Researcher: The target is a CerR family C-terminal domain-containing protein from Enterobacterales: REPLAPTEAYPLIHRQVIAPMHERLCRLLSAATGIDEHATRLVLHTHALIGEVLSFRVARETIRRQAGWQEIGESEAAQIAAVLSEHIEILVIGLRQRHGA

The starting minibinder is: MEEKFKKLFKQLDKVLDNLDDPNAKEKMEKILEKIEDALNEEEEEEEEEEEEDDIEDMIVEFYKAEYFLYKKIIKLL

Folding the sequences together gives this model.
Amino acid sequence: REPLAPTEAYPLIHRQVIAPMHERLCRLLSAATGIDEHATRLVLHTHALIGEVLSFRVARETIRRQAGWQEIGESEAAQIAAVLSEHIEILVIGLRQRHGA
Amino acid sequence: MEEKFKKLFKQLDKVLDNLDDPNAKEKMEKILEKIEDALNEEEEEEEEEEEEDDIEDMIVEFYKAEYFLYKKIIKLL
């Protein structure tokens, strides 16, 4: 038989690691907002939050160029973290207001 | 490596199931400190190794993203 192919390992890691992480974050965001953790819009908001955090870690060269930075050091990383924190706060507060109404 | 993170994040889920506990935020903050320590250990090891493990790098990036989101959202509970 052939050895384990990369395509077989990749789906297992997605299902065993990535999907449970999404589900845990759905539960956290659900607890913070009061929205059902299985509601489609909550799942999508969770995915969007994960995506934007990952984008700032993966696409750093684009951000460096757009911000006009020579490098992304401690000061620049703090600015990124501050923006991400603002997004999270606005989302949670906004979802609470819309759901609680 | 992945089992360590899975176990720590499962502990967070358990605290989320019992948010009536007056110590819930403190418990979550303690668990987050352990996750931070584990992430710092992974960064030190990855800097010393050059291997074809893009999948493990991706997994660590997901754990870092989850840690960041937990840290910020827990303060809003």

Modeller: Every structure and binding effect here is computed rather than measured.

Researcher: Binder E61 forms a salt bridge with target R57, while D37 has no steady target contact. Is D37K with E61F predicted to hold the target more firmly?

Modeller: No, about as firmly. F61 lies against target L54 and R57, perhaps offsetting the lost bridge. The starting design remains the parent, which changes only when a trial improves on it.

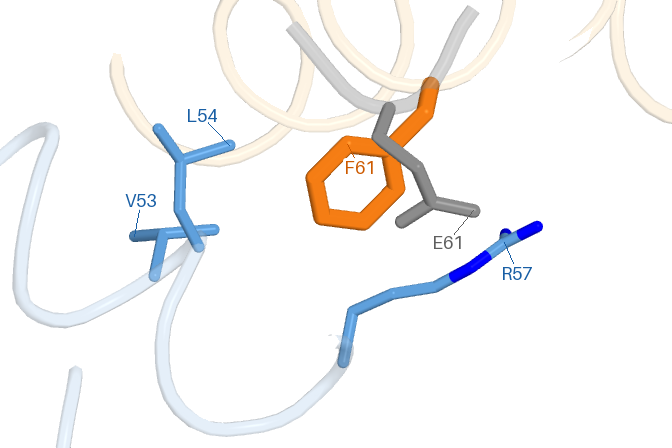
E61F near target V53, L54 and R57, with the old side chain gray, the new one orange and target residues blue. Each close-up shows one of several predicted models, with close polar atoms joined by dashes; the description keeps to bonds found in a majority of the models.

Researcher: Binder I55 touches target I13. Does I55L help or hurt?

Modeller: Neither, in the prediction. Leucine keeps I13 and reaches target A9, apparently doing much the same job.

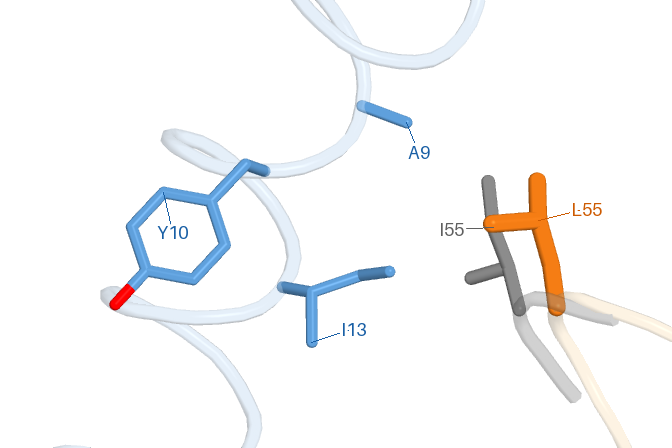
I55L beside target A9, Y10 and I13.

Researcher: Binder L77, at the chain's end, rests on target A31 and A32. How does L77W change affinity?

Modeller: Predicted affinity is about unchanged. Despite its size, tryptophan touches only A31.

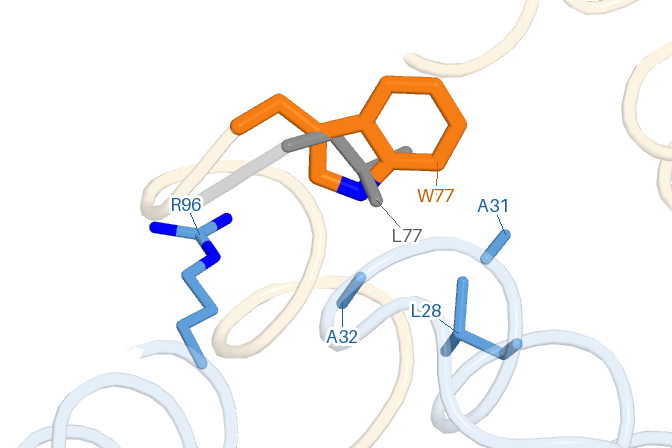
L77W with target L28, A31, A32 and R96.

Researcher: Binder E66 touches target M21 and L25 and pairs with R24. Can you tell me whether E66Q damages the interface?

Modeller: No, binding is expected to hold. Glutamine keeps M21 and hydrogen-bonds to R24, which may substitute for the salt bridge.

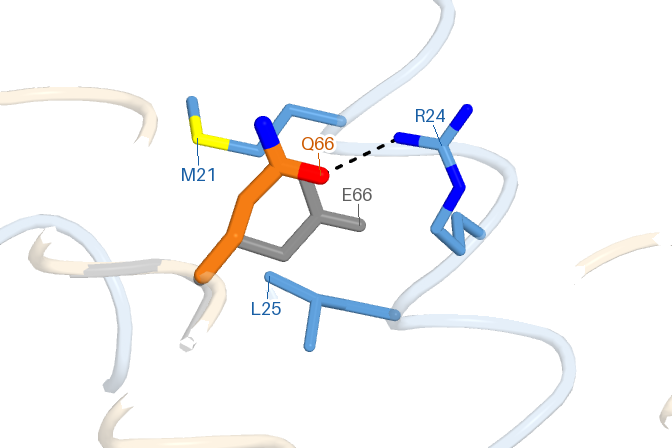
E66Q beside target M21, R24 and L25.

Researcher: Binder A65 meets target V53 and L54, and L77 meets A31 and A32. I'm curious whether A65V with L77I binds more firmly than the parent.

Modeller: Yes, more firmly by prediction, and both swaps carry forward. V65 adds target I50, and I77 adds target L28. Fuller hydrophobic packing is a plausible reason, though neither swap can take the credit alone.

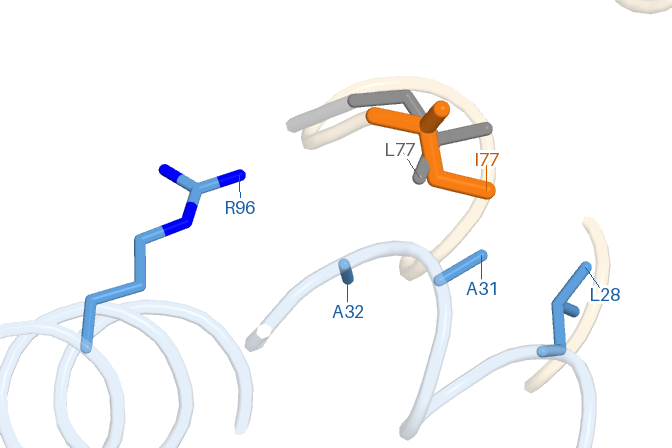
L77I among target L28, A31, A32 and R96.

Researcher: Binder L69 sits among target L25, L49, I50, V53 and I88, while E42 is off the interface. Does E42Y with L69M help or hurt?

Modeller: It helps predicted binding, making this the parent. M69 keeps those contacts except I88, and Y42 makes no lasting contact, so the contacts don't explain the gain.

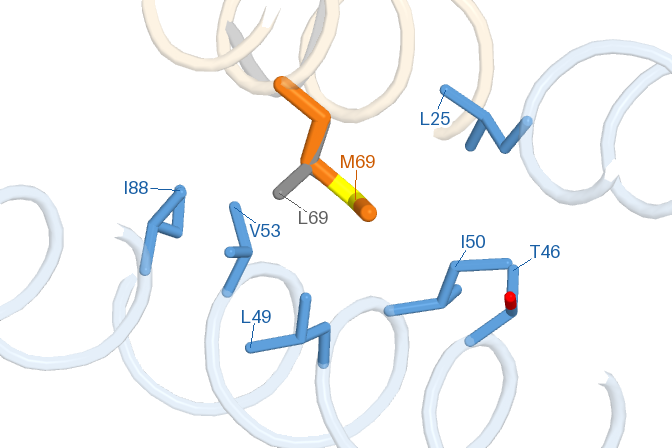
L69M among target L25, L49, I50, V53 and I88.

Researcher: How does E66I change affinity, given the binder glutamate's contacts with target M21, L25 and R24?

Modeller: It lowers predicted affinity, so E66 stays. Isoleucine still touches M21 and L25 but offers R24 no polar partner, which is probably the cost.

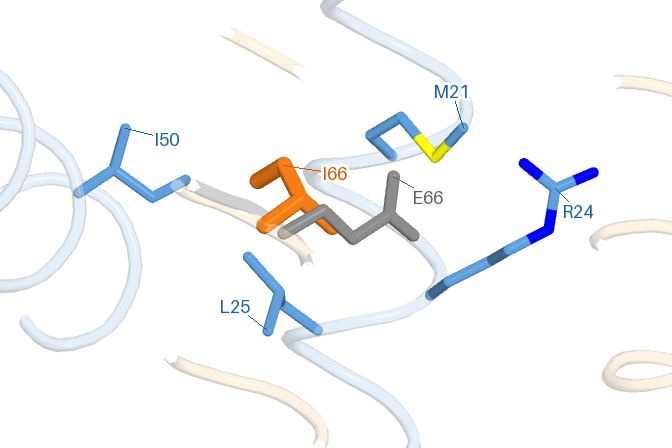
E66I with target M21, R24, L25 and I50.

Researcher: Binder F62 nestles against target I18, M21 and L54. Does F62Y damage the interface?

Modeller: No, modelled binding holds, and the parent stands. Tyrosine keeps the same neighbours, suggesting that the ring does the work and the hydroxyl is tolerated.

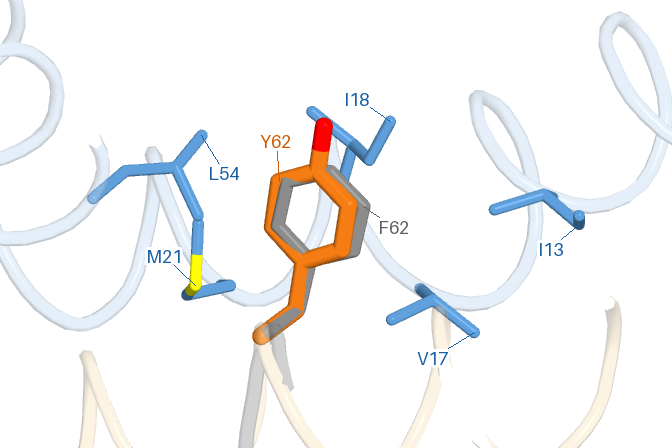
F62Y near target V17, I18, M21 and L54.

Researcher: Binder L16 leans on target R27 and L28, and M69 on L25, L49, I50 and V53. Does L16F with M69E leave the target more firmly bound?

Modeller: No, far less firmly in the prediction, and both are dropped. Each keeps its neighbours, and E69 adds a hydrogen bond to the backbone of target I50. Burying a charge in a hydrophobic pocket probably costs much more than that bond repays, although F16 may contribute.

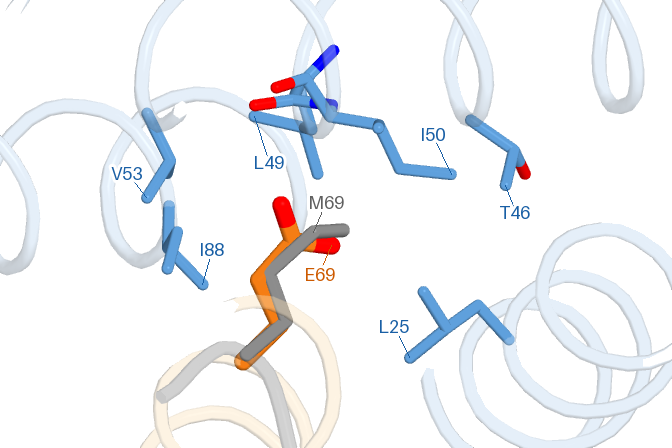
M69E among target L25, L49, I50, V53 and I88.

Researcher: Binder K72 hydrogen-bonds to target S85 and touches I88, while L76 contacts E89, V92 and R96. Does K72Q with L76M help or hurt?

Modeller: Neither, as modelled. Q72 preserves the S85 bond and I88 contact, and M76 keeps leucine's partners, so the replacements look roughly equivalent.

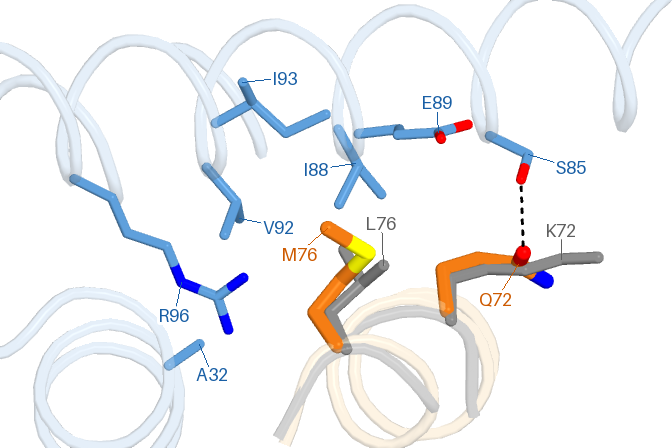
K72Q and L76M with target S85, I88, E89, V92 and R96.

Researcher: Binder D13 touches target R24 and forms a salt bridge with R27. Binder F68 covers target V53, A81, L84 and I88. How does D13Y with F68W change affinity?

Modeller: Computed affinity falls, so the parent stays. Y13 touches both arginines without the bridge, W68 loses V53, and binder K72 lets go of target S85. The missing charge, the bulkier ring or both could be responsible.

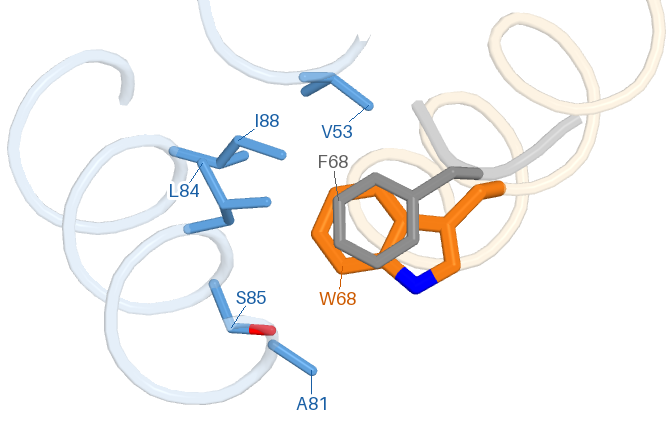
F68W beside target V53, A81, L84, S85 and I88.

Researcher: With binder F68 on that same patch and L76 against target E89, V92 and R96, can you tell me whether F68Y with L76V damages the interface?

Modeller: Yes, binding is expected to suffer, and neither is kept. Y68 hydrogen-bonds to the backbone of target A81 but loses I88, while V76 no longer reaches E89. Thinner packing at either position may explain it.

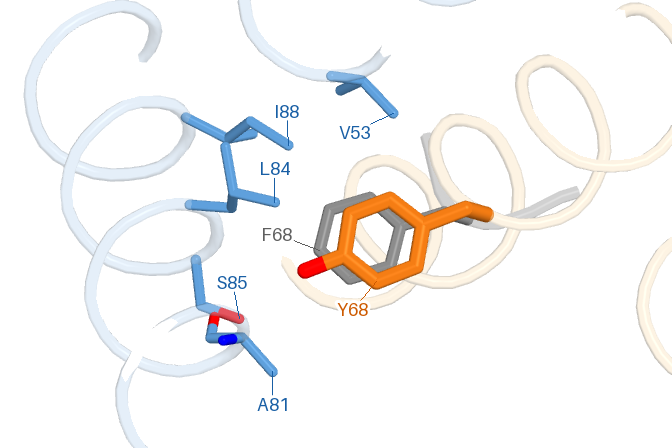
F68Y beside target V53, A81, L84, S85 and I88.

Researcher: On the binder's first helix, D13 pairs with target R27, and L16 touches R27 and L28. I'm curious whether D13H with L16S gives a firmer hold.

Modeller: No, the predicted hold is weaker, so both are discarded. H13 hydrogen-bonds to R27 in place of the salt bridge, and S16 loses steady contact with the target. Either change could account for it.

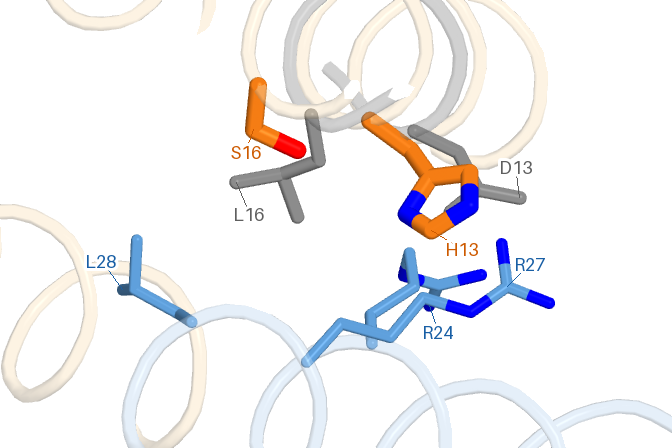
D13H and L16S near target R24, R27 and L28.

Researcher: Binder E66 still contacts target M21, L25 and R24. Does E66D help or hurt?

Modeller: It helps in the prediction and joins the parent. Aspartate keeps M21 and the R24 salt bridge but leaves L25, while binder D13 loses its bridge to target R27. With glutamine neutral and isoleucine worse, I infer that R24 needs a polar partner here, and that a short, charged one fits best.

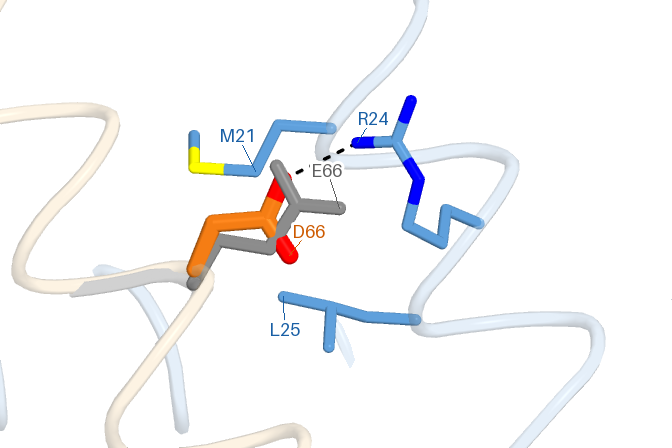
E66D beside target M21, R24 and L25.

Researcher: Binder F62 now touches target V17, I18 and M21, and Y70 lies on R24 and L28. How does F62Y with Y70A change affinity?

Modeller: It raises predicted affinity, and both carry forward. Y62 adds target L54, while A70 only grazes L25 and L28. F62Y alone is neutral in an earlier parent, which hints that removing the ring at 70 helps, but that parent lacks D66, so the comparison is imperfect.

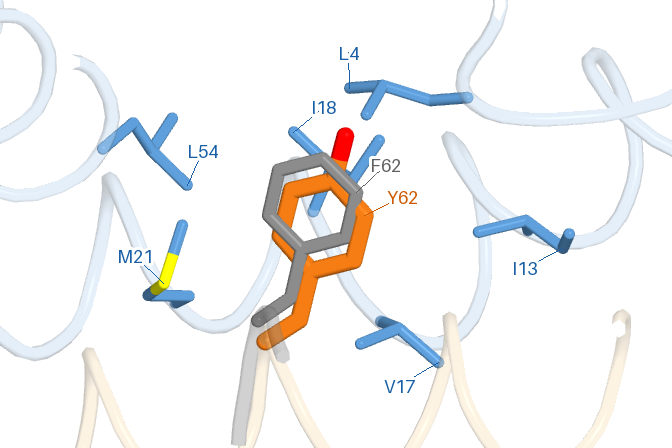
F62Y among target V17, I18, M21 and L54.

Researcher: Binder M69 occupies the pocket of target L25, L49, I50 and V53, and E46 has no steady partner on the target. Does E46Y with M69L damage the interface?

Modeller: No, computed binding holds, leaving the parent in place. L69 regains target I88 and Y46 stays off the interface. The pocket seems to accept either hydrophobic side chain.

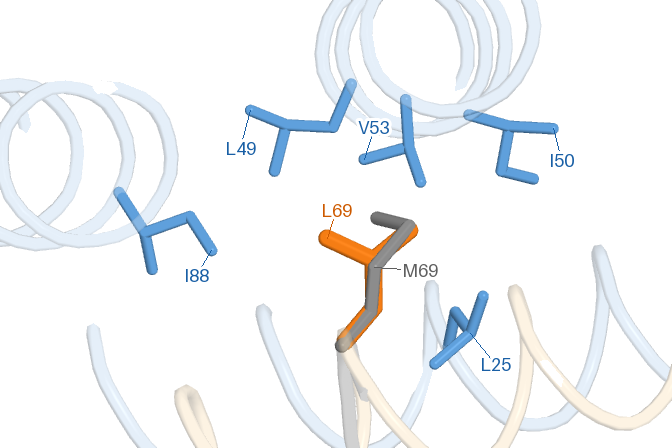
M69L among target L25, L49, I50, V53 and I88.

Researcher: Binder D53 sits in a loop without steady target contact, and M69 is in that pocket. Does D53T with M69L bind more firmly than the parent?

Modeller: No, about as firmly by prediction, so neither is adopted. T53 makes no lasting contact, and L69 again adds target I88. This casts further doubt on methionine alone explaining the gain from E42Y with L69M.

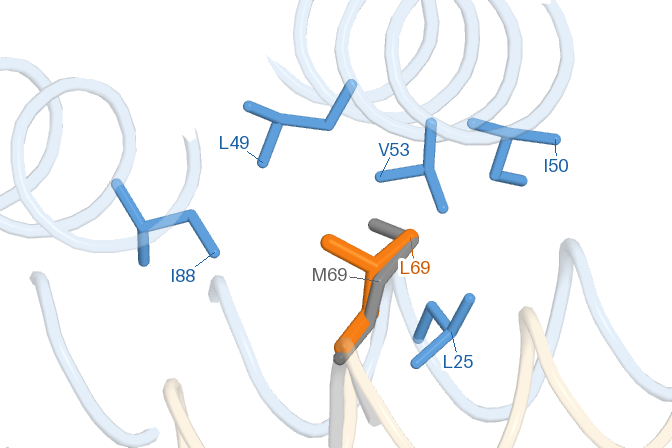
M69L with target L25, L49, I50, V53 and I88.

Researcher: Which design comes out best overall?

Modeller: The one carrying E42Y, F62Y, A65V, E66D, L69M, Y70A and L77I. It is predicted to bind far better than the start, with a confidently modelled interface: MEEKFKKLFKQLDKVLDNLDDPNAKEKMEKILEKIEDALNEYEEEEEEEEEEDDIEDMIVEYYKVDYFMAKKIIKLI

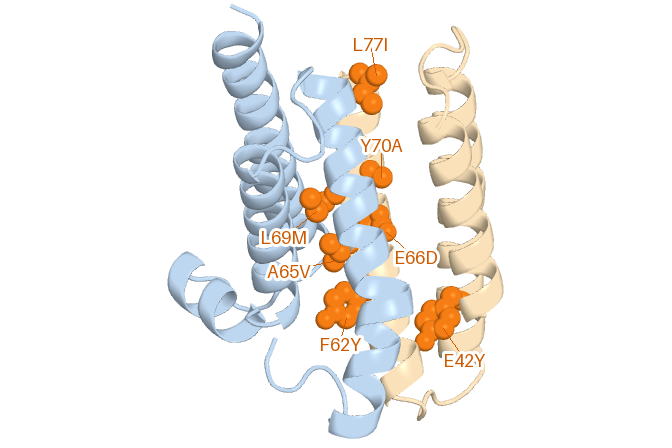
The final complex, with the target pale blue, the binder pale orange and side chains that differ from the start as orange spheres.

Researcher: What does this target want from a binder?

Modeller: The predictions favor a hydrophobic face along the binder's third helix. That means an aromatic ring at 62 against target V17, I18, M21 and L54, valine at 65 against V53 and L54, phenylalanine at 68 against A81 and L84, and methionine or leucine at 69 in the pocket around I50. Aliphatic side chains at binder 16, 73, 74 and 77 cover the target's L28 to A32 stretch, and leucine or methionine at 76 meets V92.

Around that face, they favor polar partners: aspartate at binder 66 for target R24, acids at 13 and 17 near R24 and R27, and a hydrogen-bonding side chain at 72 for S85. Binder position 70 can be small.

They disfavor a nonpolar residue such as isoleucine at 66. From paired swaps, and so less certainly, they also argue against a charge at 69 above all, against enlarging 68, against shortening 16 or 76, and against removing the acid at 13.